Client: This site poses a mixed chemical problem: Arg67, Arg108 and Arg135 lie near the acids Asp57, Asp58 and Glu138, with nonpolar Val78, Ala130 and Val136 and aromatic Tyr131 among them. A binder has to match charges and still cover the greasy surface. The target is the nucleoside diphosphate kinase regulator from Candidatus Anammoximicrobium sp., and the binder is a nanobody.
Target sequence: MSSVNEHNILVSSVDYGRLDMLLRDEVASGITPRDRILALRVRLQQAQVMEPSELPDDVITMNSTIRLRDLDSDELEVYSLMYPAFANGFKNCISVLAPLGTAILGHRAGDLIDWTMPSGCLRLKVEDVAYQPERVGEDLT
Starting nanobody: QVQLQESGGGLVQAGGSLRLSCAASGSLDDEDVMTWYRQAPGKQREWVATMVFPALLRYASSVEGRFTLSRDNAKNTVYLQMNSLKPEDTAVYYCNLRRRTDEYWGQGTQVTVSS

Predicted structure:
Amino acid sequence: MSSVNEHNILVSSVDYGRLDMLLRDEVASGITPRDRILALRVRLQQAQVMEPSELPDDVITMNSTIRLRDLDSDELEVYSLMYPAFANGFKNCISVLAPLGTAILGHRAGDLIDWTMPSGCLRLKVEDVAYQPERVGEDLT
Amino acid sequence: QVQLQESGGGLVQAGGSLRLSCAASGSLDDEDVMTWYRQAPGKQREWVATMVFPALLRYASSVEGRFTLSRDNAKNTVYLQMNSLKPEDTAVYYCNLRRRTDEYWGQGTQVTVSS
């Protein structure tokens, strides 16, 4: 029996629009590798798009801060998911175009994420969403 | 269980400054999320600013440039420095602590800005 319902991610209509615009700009610039652009585009095509006020408060959104548990080491790591322009220069900020950023976008607390990165294969659990702009009513429009 | 107490509110003329404090009854965790909200009479509660440790500070557009968050770990206290105050800033200000899935609220402190 296959359970594939957790492959769909949740994305706010505001984030979807901004991420679509980001992808168009990255294609035009020619700087970002095409596989990174494609990976994020595929994730967005799988998204259930929701109004920010309707989004559950445990969904990983753009500018969210999340805790990820590495299931092999049992270490807890904290990241903020950012647009590329804001990811540089800060510890624990990760670009949505980076492999981990693309992998976690739109997941919910409790979700399990397995993925391969250059340093190995990671098995991660979304422990919680420590900060979500939509939860606090941050003006994102 | 964490207890929060706001202080530093009061009456101030437009253009003045106030510093609000939110003191926690125990140590602040590096992953804690401290948020200030405000609510004016007859209006919905409005987000003001959030501190996500270690370094993320976020401000509502209506206060950006005028309000500043800071913290003193020795006193387990987060501060909201409010400068260039306007009558529109008049409200009860609440601090909120989110620690993983737990959420704690203070009782609020009144800020009144006269013209």

Consultant: Every structure and every verdict on binding here is computed; none comes from an experiment. Residues are numbered sequentially along each chain as shown, not by an antibody scheme. The starting design is the first baseline.

Client: Take Pro54Ala/Leu56Phe/Arg98Tyr first. In CDR2, the binder's Pro54 has no steady contact and Leu56 only grazes the target's Thr65 and Ser80. In CDR3, Arg98 lies along Arg135, despite the like charges.

Consultant: The combination is predicted to be strongly damaging, so the baseline stays. The model finds no reliable placement for the variant, which leaves no new contacts to read. Losing the charge at 98 or adding bulk at 56 may contribute, but three changes made together can't be separated.

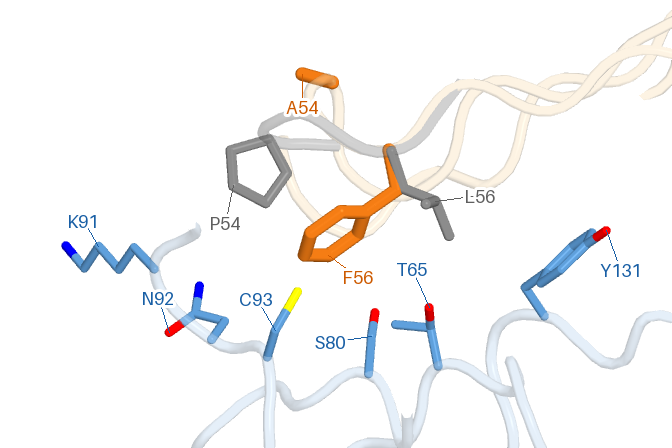
Leu56Phe and Pro54Ala near the target's Thr65, Ser80 and Tyr131, with the old side chains gray, the new ones orange and the target residues blue. Dashes in these pictures mark polar contacts in a single prediction; some don't hold up in repeat predictions, and the text doesn't count them.

Client: What about Pro54Lys alone, at that same contact-free CDR2 position?

Consultant: Predicted binding is improved, and this design becomes the baseline. Lys54 itself still has no steady contact. Elsewhere, the binder's Glu31 gains a salt bridge with Arg67 and Phe53 now packs against Thr65 and Val78, while Val33 loses its packing on Ala130. The benefit seems indirect, and the contacts don't show how lysine brings it about.

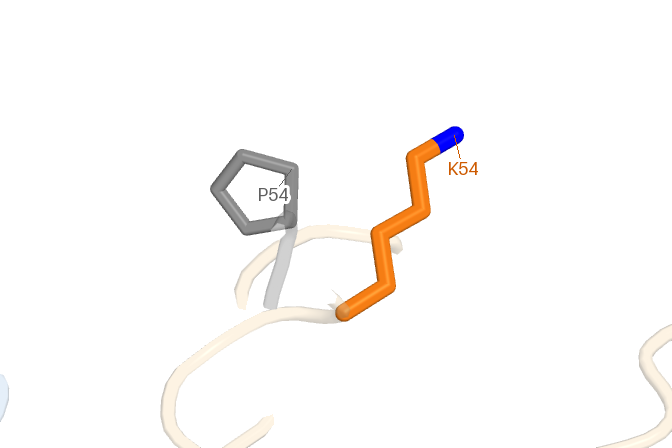
Pro54Lys in CDR2, with no target residue close enough to be drawn.

Client: Next, Thr35Glu/Ala55Tyr. Thr35, in CDR1, lightly touches the target's Val136, and Ala55, in CDR2, lightly touches Phe90.

Consultant: This design ranks far lower, and the baseline is kept. No dependable pose emerges. Both new side chains are larger, and glutamate brings charge towards a nonpolar valine, so crowding or polarity could be responsible. The pair doesn't reveal which substitution matters more.

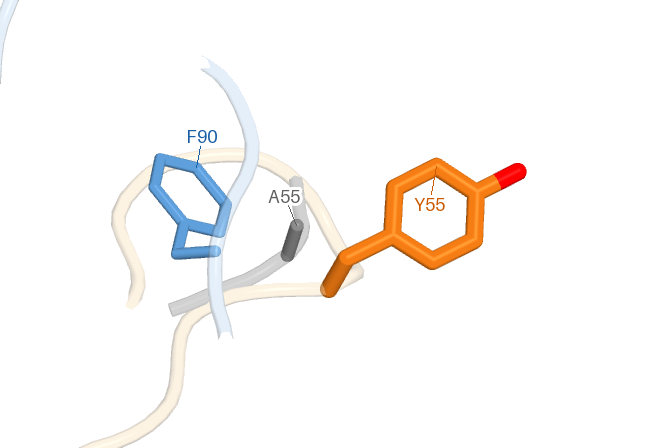
Ala55Tyr beside the target's Phe90.

Client: Consider Val33Ile/Arg58Phe/Arg100Ser. Val33, in CDR1, brushes Ala130 and Tyr131. Arg58, in CDR2, forms a salt bridge with Glu138. Arg100, in CDR3, pairs with Glu127 and Asp128, though it also sits near the like-charged Arg67.

Consultant: The predicted effect is strongly negative, so the baseline doesn't change. The variant's position can't be trusted, and its contacts are unknown. Two positive charges that faced target acids are gone, which is a plausible cause, but the blame can't be divided among the three.

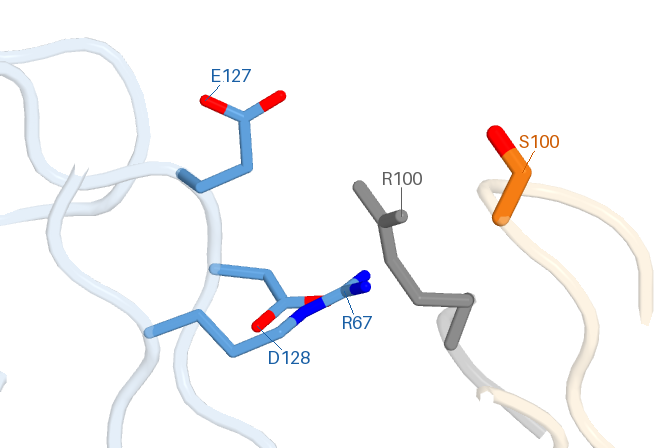
Arg100Ser near the target's Arg67, Glu127 and Asp128.

Client: And Arg98Glu by itself? The arginine packs along Arg135 with its like charge close by, so an acid might seem welcome.

Consultant: It is predicted to be severely damaging, and the baseline holds. The model no longer settles on a binding position. The listed contacts don't explain this, since glutamate's charge is opposite to that of Arg135. Simple charge matching to that one residue is evidently not enough.

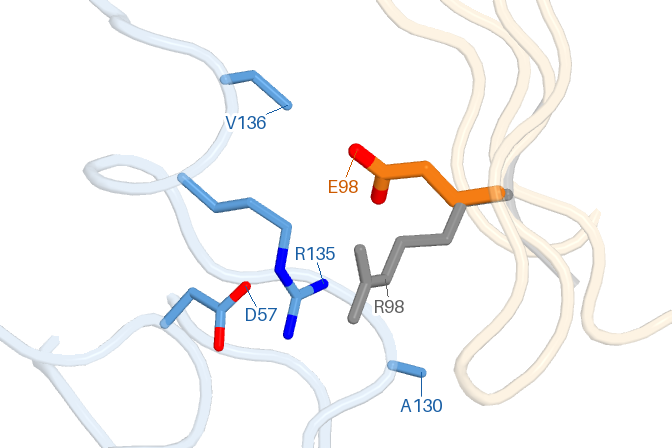
Arg98Glu near the target's Asp57, Arg135 and Val136.

Client: Then Phe53Leu, in CDR2. The phenylalanine packs on Thr65, Val78 and Ala130.

Consultant: Predicted binding is reduced, though less drastically than with Arg98Glu, and the baseline remains. The new contacts can't be read with confidence. Leucine is still nonpolar but is smaller and lacks the aromatic ring, so weaker packing is a tentative explanation.

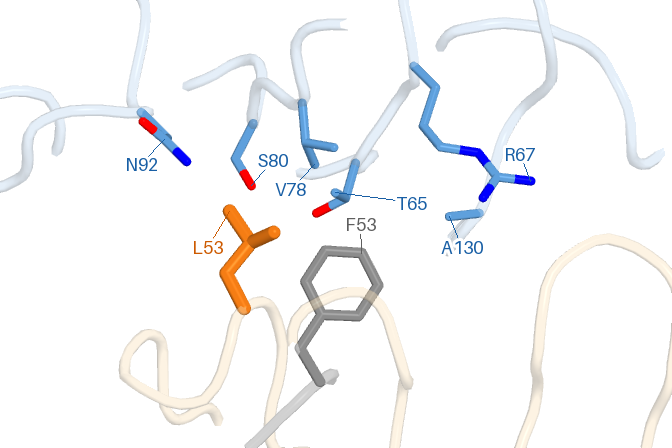
Phe53Leu near the target's Thr65, Val78 and Ala130.

Client: Arg100Lys keeps the positive charge in CDR3. The arginine has salt bridges with Glu127 and Asp128 and lies near Arg67. Is that a safe exchange?

Consultant: It ranks far lower, so the arginine stays in the baseline. The variant has no trustworthy pose. Positive charge alone appears insufficient here; lysine's different head group may not replace arginine's in this arrangement.

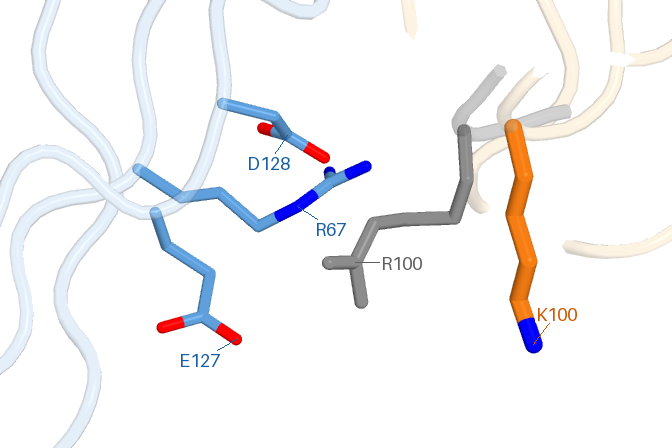
Arg100Lys near the target's Arg67, Glu127 and Asp128.

Client: Now Phe53Asn/Thr101Arg. Phe53 still packs on Thr65, Val78 and Ala130, while Thr101, in CDR3, has no steady contact.

Consultant: Predicted binding is improved, and the pair joins the baseline. The binder shifts on the target. Asn53 makes no steady contact, but Arg101 forms salt bridges with Asp57 and Asp58, and Val33 regains its packing on Ala130. Glu31 loses its salt bridge with Arg67, while Arg100 moves out of reach of Asp128 and away from Arg67. The new charge pairing probably outweighs the lost aromatic packing, but neither substitution was tested alone.

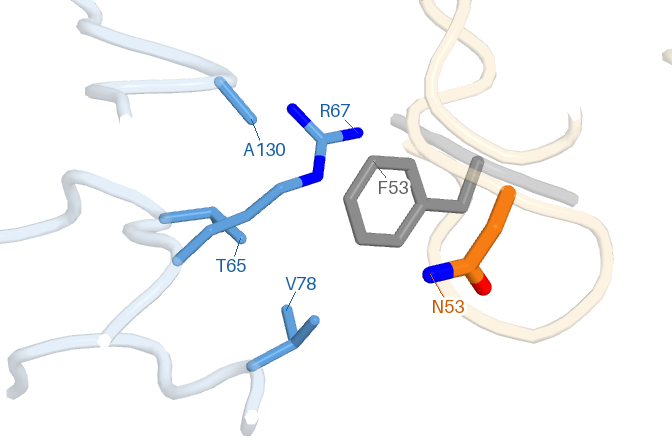
Phe53Asn near the target's Thr65, Val78 and Ala130.

Client: Building on that, Asp29Ser/Val52Ile/Glu103Asp. Asp29, in CDR1, and Glu103, in CDR3, have no steady contacts. Val52, in CDR2, packs on Thr65 and Tyr131.

Consultant: The predicted effect is positive, and all three are carried forward. Ile52 keeps both packing contacts, and its backbone now hydrogen-bonds to Arg67. Ser29 remains without contact, and Asp103 comes close to the like-charged Asp57. The framework's Tyr37 gains packing on Val136, Arg101 now sits near Arg108, and Arg100 loses its salt bridge with Glu127. Isoleucine's extra bulk may help the packing, but the gain belongs to the set.

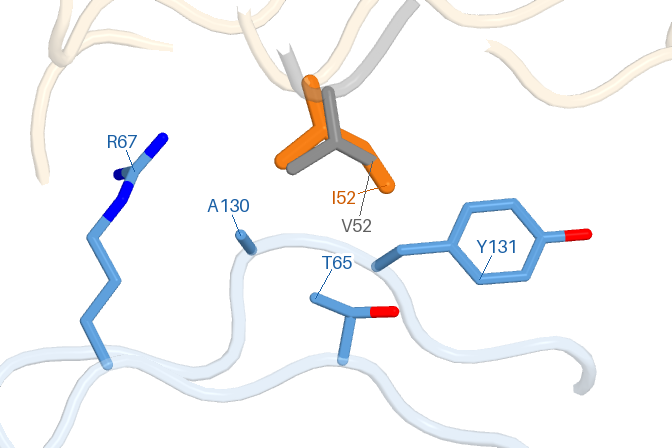
Val52Ile near the target's Thr65, Arg67 and Tyr131.

Client: How does Val33Thr/Arg58Tyr fare? Val33 packs on Ala130; Arg58 packs on Tyr131 and pairs with Glu138.

Consultant: It is predicted to be strongly damaging, and the baseline stands. The model offers no dependable contacts. Tyrosine could still stack but has no positive charge for Glu138, and threonine is more polar than valine. Either change could contribute.

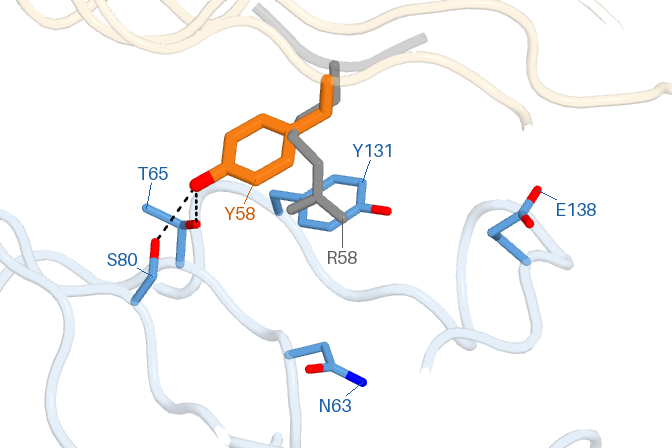
Arg58Tyr near the target's Tyr131 and Glu138.

Client: Arg58Ile changes only that CDR2 arginine, with its Tyr131 packing and Glu138 salt bridge. What does it show?

Consultant: It ranks far lower, and Arg58 is retained. The variant's pose is unreliable, but this time a single substitution carries the whole effect. Isoleucine offers nonpolar bulk without the charge that answers Glu138, which is the likeliest reason for the loss.

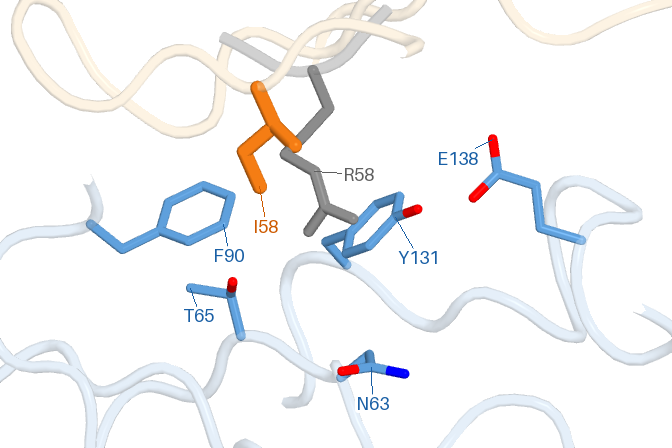
Arg58Ile near the target's Tyr131 and Glu138.

Client: Leu28Ile is a gentler exchange, at a CDR1 position with no steady contact.

Consultant: Predicted binding is essentially unchanged, so the substitution is tolerated but not adopted. Ile28 also lacks a steady contact. Two nonpolar side chains of equal size, away from the target, would be expected to behave alike.

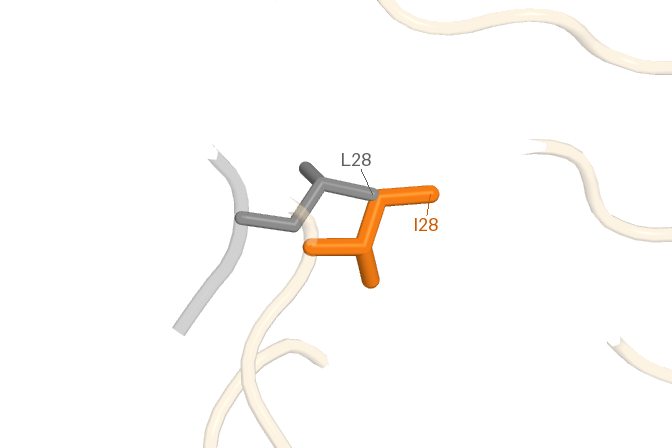
Leu28Ile in CDR1, with no target residue close enough to be drawn.

Client: Asp30Arg/Arg58Pro touches both loops. Asp30, in CDR1, skims the target's Arg67, and Arg58 has the Tyr131 and Glu138 contacts already described.

Consultant: The predicted effect is strongly negative, and the baseline is unchanged. No reliable arrangement is found. Proline removes the charge facing Glu138, while Arg30 would put a positive charge near Arg67. Both are plausible problems, and the pair leaves them entangled.

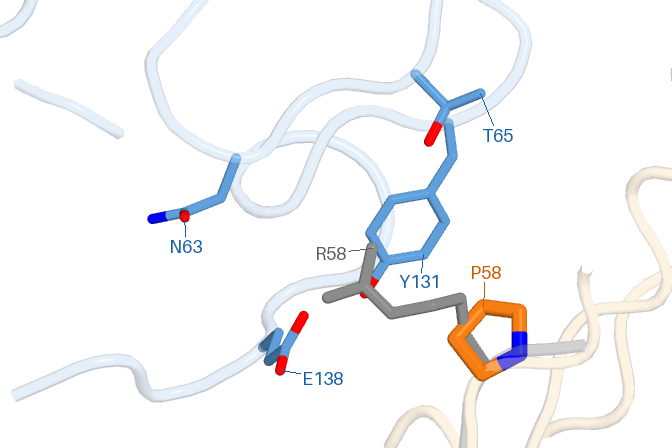
Arg58Pro near the target's Tyr131 and Glu138.

Client: What of Val33Thr/Arg58Leu/Arg98Gly? Val33 packs on Ala130, and Arg58 still contacts Tyr131 and Glu138. Arg98 now has a salt bridge with Asp57 as well as its packing on Arg135.

Consultant: Predicted binding is greatly reduced, so none of the three is kept. The modelled pose is too uncertain to yield contacts. Two arginines that pair with target acids disappear at once, a likely handicap, though the threonine may matter too.

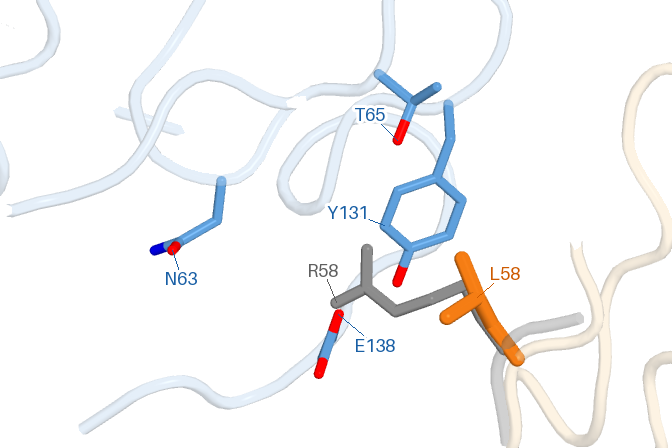
Arg58Leu near the target's Tyr131 and Glu138.

Client: Lys54Pro restores the original CDR2 residue. The lysine has no steady contact.

Consultant: It ranks about level with the baseline, which keeps Lys54. Pro54 has no steady contact either, and Arg101 is no longer listed near the like-charged Arg108. Lysine's earlier advantage therefore seems to depend on the surrounding design; the contacts don't say why.

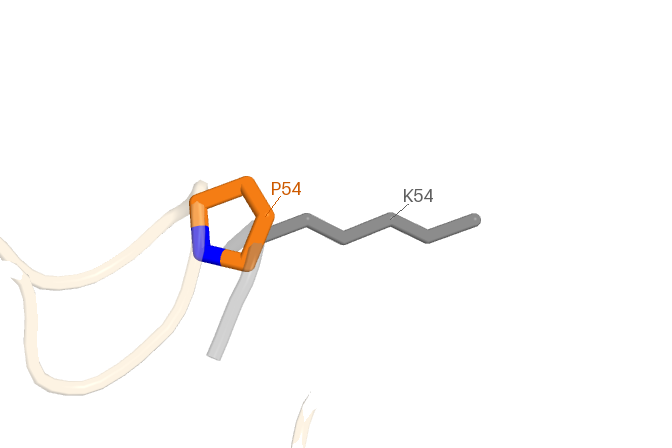
Lys54Pro in CDR2, with no target residue close enough to be drawn.

Client: And Thr50Asn/Ile52Val? Both are in CDR2: Thr50 packs on Tyr131, while Ile52 packs on Thr65 and Tyr131 and has the backbone hydrogen bond to Arg67.

Consultant: This is predicted to be severely damaging, and the baseline is kept. Its contacts can't be assigned reliably. Valine served at 52 in earlier baselines, so the more polar Asn50 is a reasonable suspect, but the pair doesn't prove it.

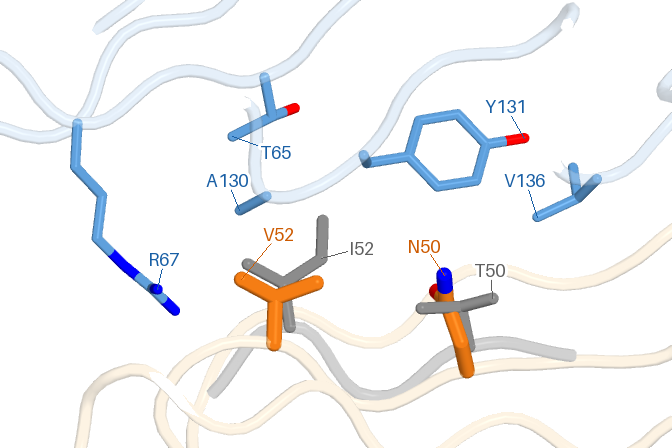
Thr50Asn/Ile52Val near the target's Thr65, Arg67 and Tyr131.

Client: Which design stands at the end?

Consultant: The best is the baseline carrying Asp29Ser, Val52Ile, Phe53Asn, Pro54Lys, Thr101Arg and Glu103Asp. It ranks far higher than the starting design, with moderate confidence in its predicted interface.
Final nanobody: QVQLQESGGGLVQAGGSLRLSCAASGSLSDEDVMTWYRQAPGKQREWVATMINKALLRYASSVEGRFTLSRDNAKNTVYLQMNSLKPEDTAVYYCNLRRRRDDYWGQGTQVTVSS

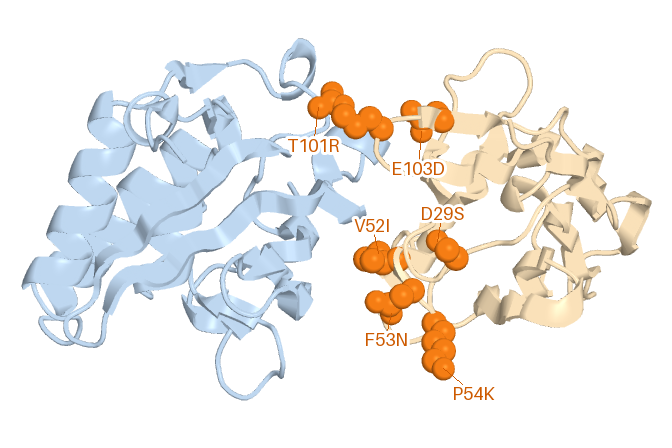
The whole complex, with the target pale blue, the binder pale orange and the side chains that differ from the start shown as orange spheres.

Client: So what does this target want from a binder?

Consultant: The predictions favor arginine at 58, where it packs on Tyr131 and pairs with Glu138. Isoleucine alone is damaging there, and every combination that removes this arginine also fares badly. They also favor arginine at 98, near Asp57 and Arg135; glutamate alone is damaging. Arginine at 101 is promising opposite Asp57 and Asp58, though it arrived together with Asn53.

Around those charges, small or medium side chains suit the surface: Val33 on Ala130, Thr50 on Tyr131, and Ile52 on Thr65 and Tyr131. The evidence for these is weaker, because their substitutions were always tested in company. Tyr37 and Trp47 in the framework add packing on Val136, but neither was varied.

Some positions depend on context. Phe53 outperforms leucine in one baseline, yet asparagine is accepted alongside Arg101. Arg100 can't become lysine in an earlier baseline, but its salt bridges are absent from the final design, where it wasn't retested. Position 54 has no steady contact, and position 28 tolerates a like-for-like exchange.

What to avoid, on these predictions, is removing the positive charge at 58 or reversing it at 98. Adding bulk or charge at 35 and 55 together also looks unwise, though which of the two does the harm is unresolved.